# Tuning a nanobody against an archaeal nucleotidyl transferase domain

The target comes from a polymerase nucleotidyl transferase domain-containing protein of an unclassified Candidatus Altiarchaeales archaeon. The binding site spans helical surface and neighboring strands and loops, mixing greasy and charged side chains.

Target: MNHYKLAKGMAEDIKGRFGSEISSIVLFGSAAKGGENDESDIDLLVVSKQHLSKGLNDSIGKVLSKGVVPEVLNLTDVEFTRMKTLGSPLYFSIRDEGIKLC

Starting nanobody: QVQLQESGGGLVQAGGSLRLSCAASGSISSLDILGWYRQAPGKQRELVAVINNSATYYADSVKGRFTISRDNAKNTVYLQMDSLRPEDTAVYYCNAEWFGDRRGEYWGQGTQVTVSS

The structures and binding outcomes here are all predictions, with no measurements behind them. Numbering runs sequentially along each chain, not by an antibody scheme. Each step mutates the nanobody and is compared with the baseline, the best design so far.

## CDR1 and CDR3 at the helical face

Q: In CDR1, Ile33 rests on target Phe80, Lys84 and Tyr91. In CDR3, Arg103 lies against target Asp96 and Glu97 and hydrogen-bonds to nearby backbone. What is the net effect of I33F with R103K?

A: A predicted gain, and this becomes the baseline. Phe33 keeps those partners and adds target Thr81, while Lys103 makes no lasting contact. The ring probably fills the patch better, though neither mutation is tested alone.

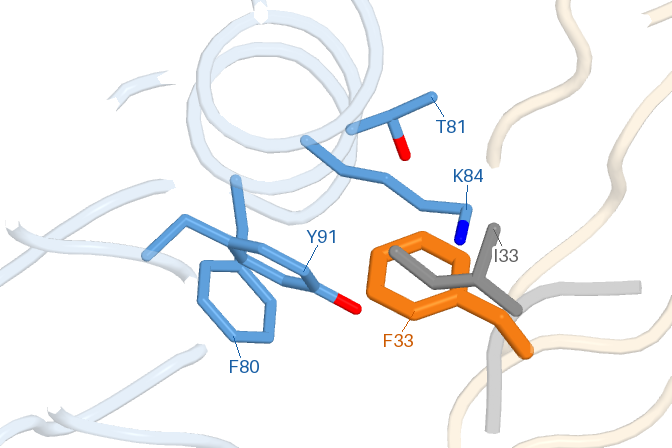
I33F beside target Phe80, Thr81, Lys84 and Tyr91, with the old side chain gray, the new one orange and the target blue. These views use one predicted model apiece and draw its polar contacts as dashes; the description keeps to bonds found in a majority of the models.

Q: The binder's Glu97 forms salt bridges with target Lys84 and Arg95 and a hydrogen bond with Tyr91. Its Asp101 has no stable partner. On a budget for improvements only, does E97L with D101E qualify?

A: It doesn't; predicted binding falls sharply. No reliable complex emerges, so contacts cannot tell us whether either mutation or their combination is responsible.

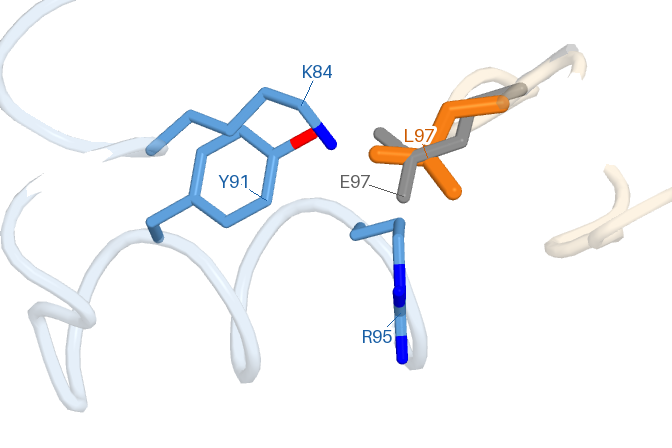
E97L overlaid on the baseline pose, near target Lys84, Tyr91 and Arg95.

Q: Phe33 covers target Phe80, Thr81, Lys84 and Tyr91, and CDR2's Tyr57 leans on target Thr85. Which way do F33L and Y57S shift affinity?

A: Downward, by prediction. Ser57 touches target Thr81 and hydrogen-bonds to Thr85, but Leu33 reaches only Tyr91. Thinner coverage of the patch is a likely cost.

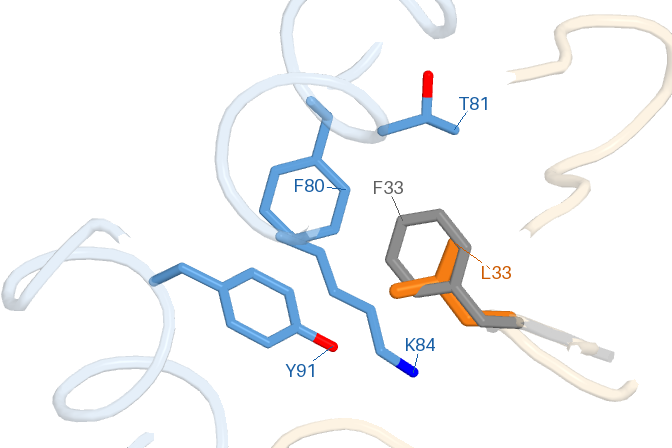
F33L with target Phe80, Thr81, Lys84 and Tyr91.

Q: The binder's Ser30 bonds through its backbone to target Lys100, and its Arg102 grazes target Asp96. Is binding preserved with S30N and R102G?

A: Essentially preserved in the model, and the baseline stays. Asn30 keeps the backbone bond and Gly102 has no steady partner, suggesting that neither original side chain contributes much.

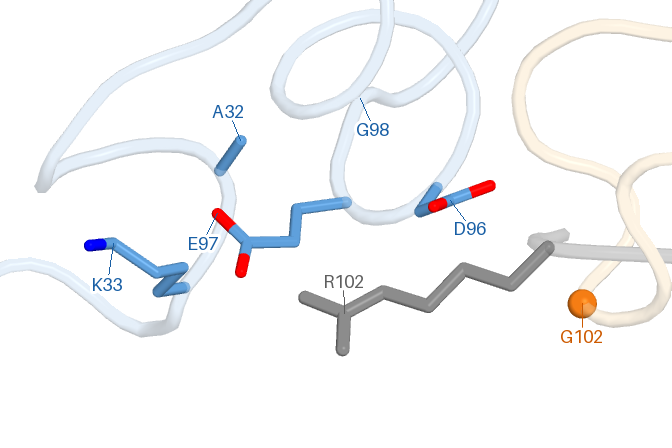
R102G near target Asp96, Glu97 and Gly98.

Q: Suppose we swap in S30Y and F33W, at that same backbone bond and the ring over target Phe80 and Tyr91. Is that an upgrade?

A: No, a predicted downgrade. Tyr30 keeps its bond, while Trp33 still covers target Phe80, Thr81 and Lys84 and now hydrogen-bonds to Tyr91. The binder's Ser54 loses packing against target Asp77, so the added bulk may disturb the fit.

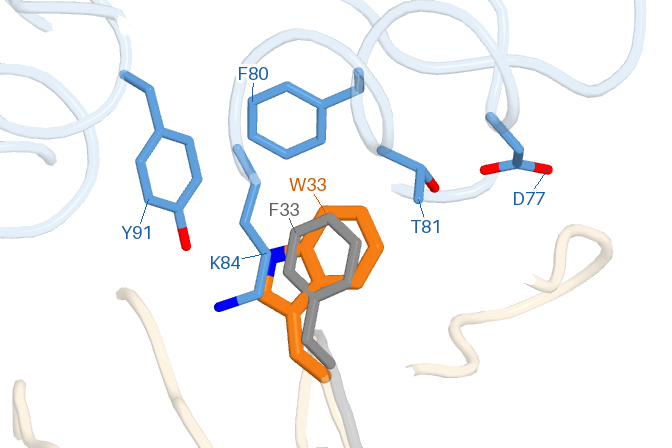
F33W among target Asp77, Phe80, Thr81, Lys84 and Tyr91.

Q: The binder's Phe33 and Glu97 both meet target Lys84 and Tyr91, and Glu97 also pairs with Arg95. What is the net effect of F33M with E97R?

A: A large predicted loss, with no dependable pose. Arginine plausibly repels target Lys84 and Arg95, and losing the ring may add to the cost.

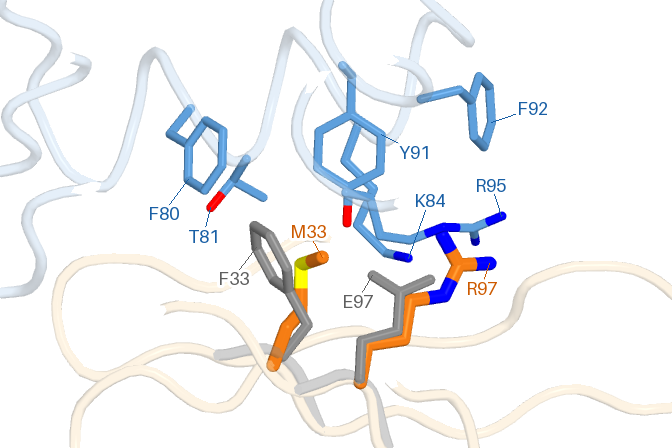
E97R and F33M overlaid on the baseline pose, near target Phe80, Lys84, Tyr91 and Arg95.

## The CDR2 edge

Q: The binder's Asn52 hydrogen-bonds to target Thr81 and the Asp77 backbone, and its Asn53 to target Ser23. Does N52K with N53E earn a place in the budget?

A: It doesn't; predicted binding is flat. Lys52 forms a salt bridge with target Asp77 and touches Phe80, while Glu53 also sits against Asp77. The binder's Ser54 loses its side-chain bond to that aspartate, so gains and losses may cancel.

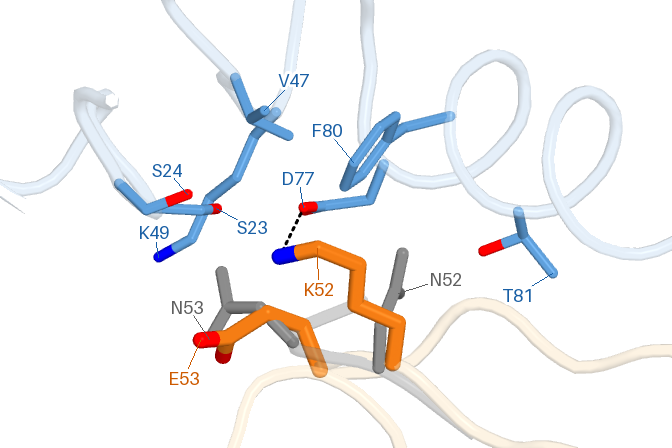
N52K and N53E near target Ser23, Asp77, Phe80 and Thr81.

## The CDR3 loop and neighboring contacts

Q: The binder's Gly100 just brushes target Lys100, as its Arg102 does target Asp96. Where do G100W and R102Y send affinity?

A: Likely downward. Trp100 lies against the lysine, and Tyr102 finds no lasting partner. The binder's Asn52 loses its hold on target Asp77, hinting that bulk in CDR3 unsettles CDR2.

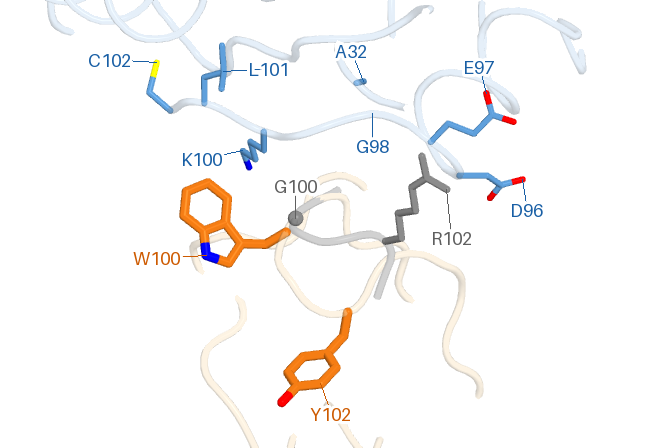
G100W and R102Y near target Asp96, Gly98 and Lys100.

Q: The binder's Phe99 nestles among target Val26, Phe80, Tyr91, Ile94 and Arg95, while Arg102 skims Asp96. Is binding preserved with F99E and R102Y?

A: No, the model has it reduced. Glu99 only grazes target Lys100, and Tyr102 is again unengaged. A carboxylate probably suits this greasy pocket poorly, although R102Y features in both of these losses.

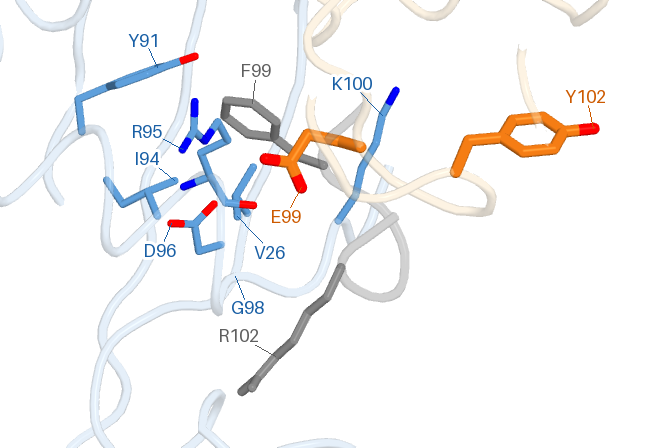
F99E and R102Y near target Val26, Tyr91, Ile94, Arg95 and Asp96.

Q: Phe33 spans the target's Phe80 and Tyr91 patch, and the binder's Glu105 pairs with target Arg95. Would F33A with E105D be an upgrade?

A: No, a computed downgrade. Asp105 keeps the salt bridge, but Ala33 hardly reaches target Lys84 and Tyr91. The missing ring is the likelier cause.

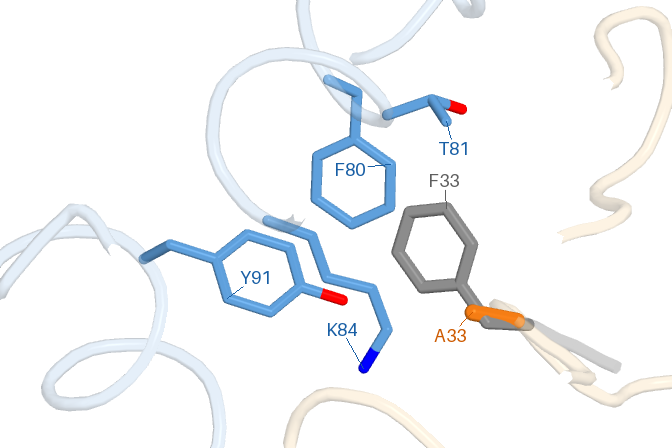
F33A with target Phe80, Thr81, Lys84 and Tyr91.

## CDR2 and the adjoining ring

Q: Asn53 hydrogen-bonds to target Ser23, and Arg102 makes glancing contact with target Asp96. What is the net effect of N53Q with R102N?

A: Next to none is predicted. Gln53 touches the serine without bonding, and Asn102 has no steady contact. That hydrogen bond seems dispensable.

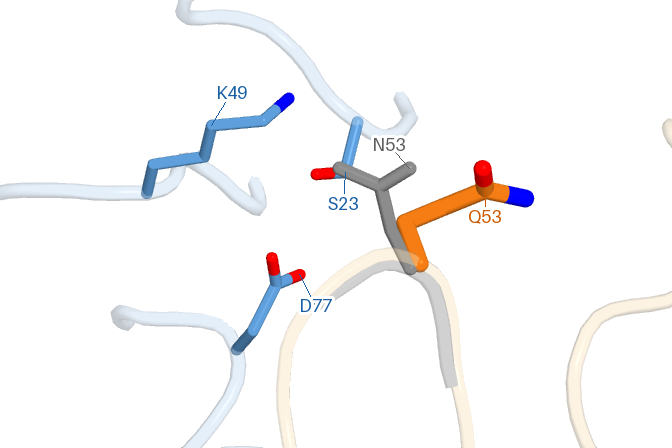
N53Q near target Ser23, Lys49 and Asp77.

Q: The binder's Asn52 and Ser54 both hydrogen-bond to target Asp77, and Asn52 also to Thr81. Does N52M with S54T make the budget?

A: It qualifies; predicted binding rises, and both mutations join the baseline. Met52 settles against target Val47 and Phe80. Thr54 only brushes Asp77, which now bonds to the binder's Asn53. Greasy packing may be worth more than the polar contacts it replaces, though the credit cannot be divided.

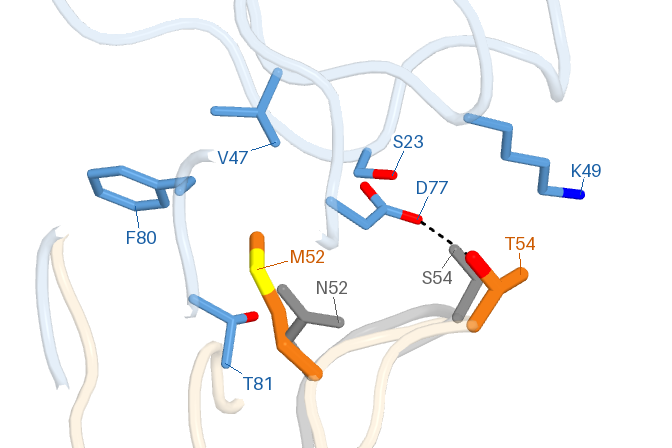
N52M and S54T near target Val47, Asp77, Phe80 and Thr81.

Q: With Phe33 still over target Phe80 and Tyr91, and Thr54 at the fringe of target Asp77, which way do F33Q and T54I move affinity?

A: Steeply downward in the prediction, leaving no trustworthy complex. A polar amide is probably a poor substitute for the ring, though Ile54 may share the blame.

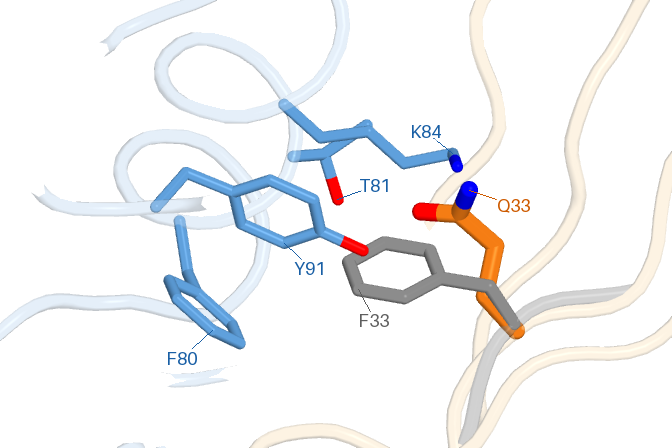
F33Q overlaid on the baseline pose, with target Phe80, Thr81, Lys84 and Tyr91.

Q: Phe33 holds the same patch, and Asn53 now bonds to target Ser23 and Asp77. Is binding preserved with F33N and N53Q?

A: No, it is predicted to fall greatly, without a credible pose. N53Q was tolerated on the previous baseline, so suspicion falls on the small, polar Asn33.

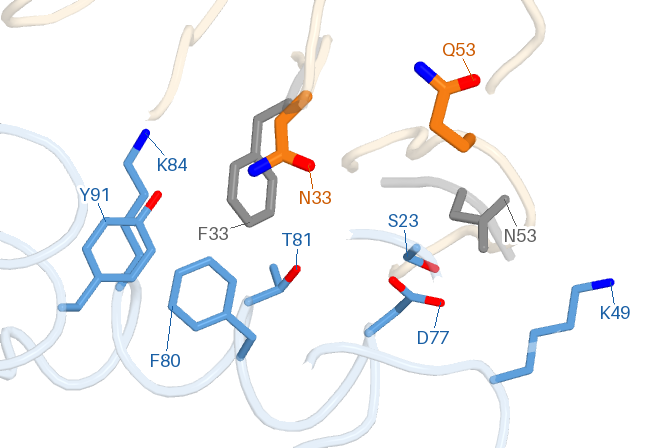
F33N and N53Q near target Ser23, Asp77, Phe80 and Tyr91.

## Charged and polar contacts across the site

Q: The binder's Asp32 forms a salt bridge with target Lys100, as its Glu97 does with target Lys84 and Arg95. Would D32E with E97K be an upgrade?

A: No, a major predicted downgrade, and the docking becomes uncertain. Like arginine earlier, Lys97 probably meets charge repulsion. The effect of the longer Glu32 is unknown.

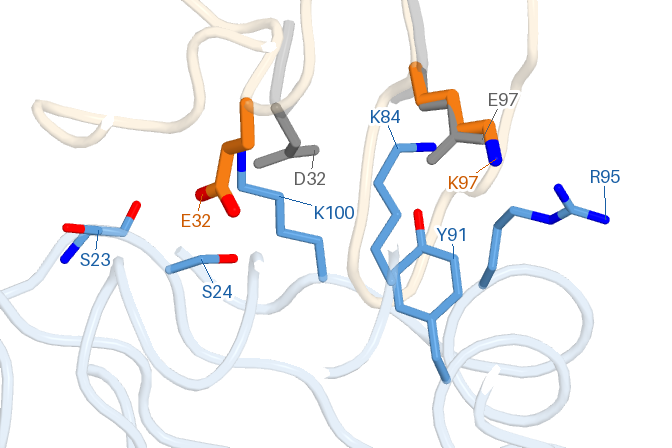
E97K and D32E overlaid on the baseline pose, near target Lys84, Arg95 and Lys100.

Q: Asn53 links target Ser23 and Asp77, and Tyr57 rests on target Thr85. What is the net effect of N53T with Y57H?

A: A predicted loss. Thr53 keeps only the Asp77 bond, and His57 still touches Thr85. Such modest contact changes do not clearly explain the result.

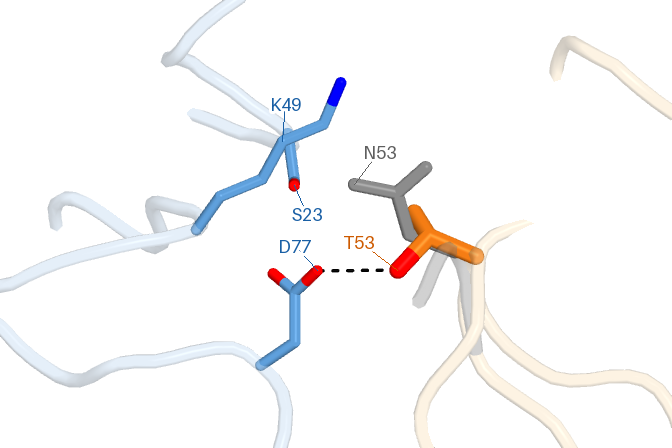
N53T near target Ser23, Lys49 and Asp77.

Q: The binder's Glu97 still engages target Lys84, Tyr91 and Arg95, while its Trp98 has no stable partner. Does E97L with W98D merit the budget?

A: It does; predicted binding climbs sharply, giving a new baseline. The pose shifts, and Leu97 lies against target Phe80, Lys84 and Arg95. The binder's Tyr37 bonds to target Thr85 and its Asp32 to target Ser24, while Phe33 leaves target Phe80 and Tyr91, and Met52 leaves Val47.

Asp98 makes no steady contact. E97L fared badly alongside D101E on an earlier baseline, so its value appears to depend on context, perhaps on a loop arrangement that Asp98 or the altered CDR2 permits.

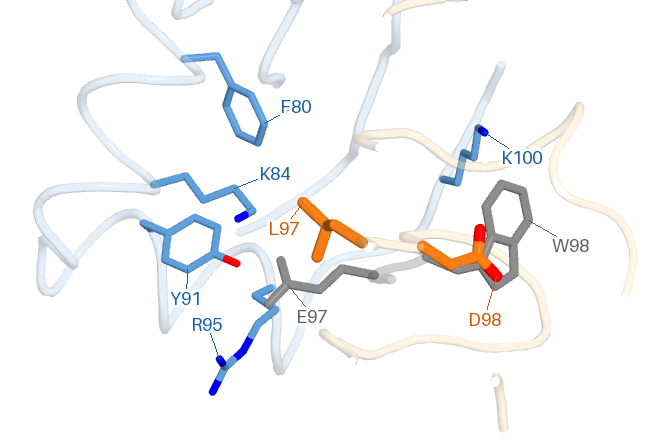
E97L and W98D near target Phe80, Lys84, Tyr91, Arg95 and Lys100.

## What this target wants

The best design carries I33F, N52M, S54T, E97L, W98D and R103K. It is predicted to bind far better than the start, with a confidently modelled interface.

Final nanobody: QVQLQESGGGLVQAGGSLRLSCAASGSISSLDFLGWYRQAPGKQRELVAVIMNTATYYADSVKGRFTISRDNAKNTVYLQMDSLRPEDTAVYYCNALDFGDRKGEYWGQGTQVTVSS

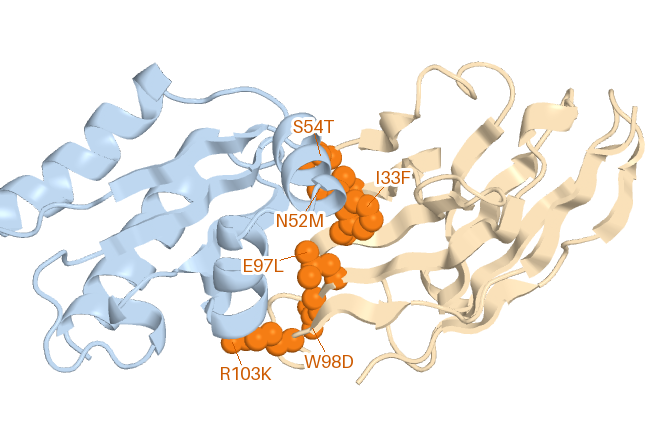
The final complex, with the target pale blue, the binder pale orange and side chains that differ from the start as orange spheres.

The predictions favor a greasy center. The binder's Phe99 fills the pocket by target Val26, Phe80 and Ile94, Leu97 adjoins Phe80 when paired with Asp98, and Phe33 covers Thr81 and Lys84.

Around it, they favor acids facing the target's positive charges: the binder's Asp32 for Lys100, and Glu105 for Lys84 and Arg95. In the final pose, the binder's Met52, Thr54 and Tyr57 gather around target Asp77, and framework Tyr37 bonds to target Lys84 and Thr85. Binder positions 30 and 102 look tolerant of small residues.

Since every mutation comes paired, the warnings are inferences. The predictions argue against positive charge at binder position 97, an acid at 99, added bulk around 100 and 102, and replacing Phe33, especially with a polar amide.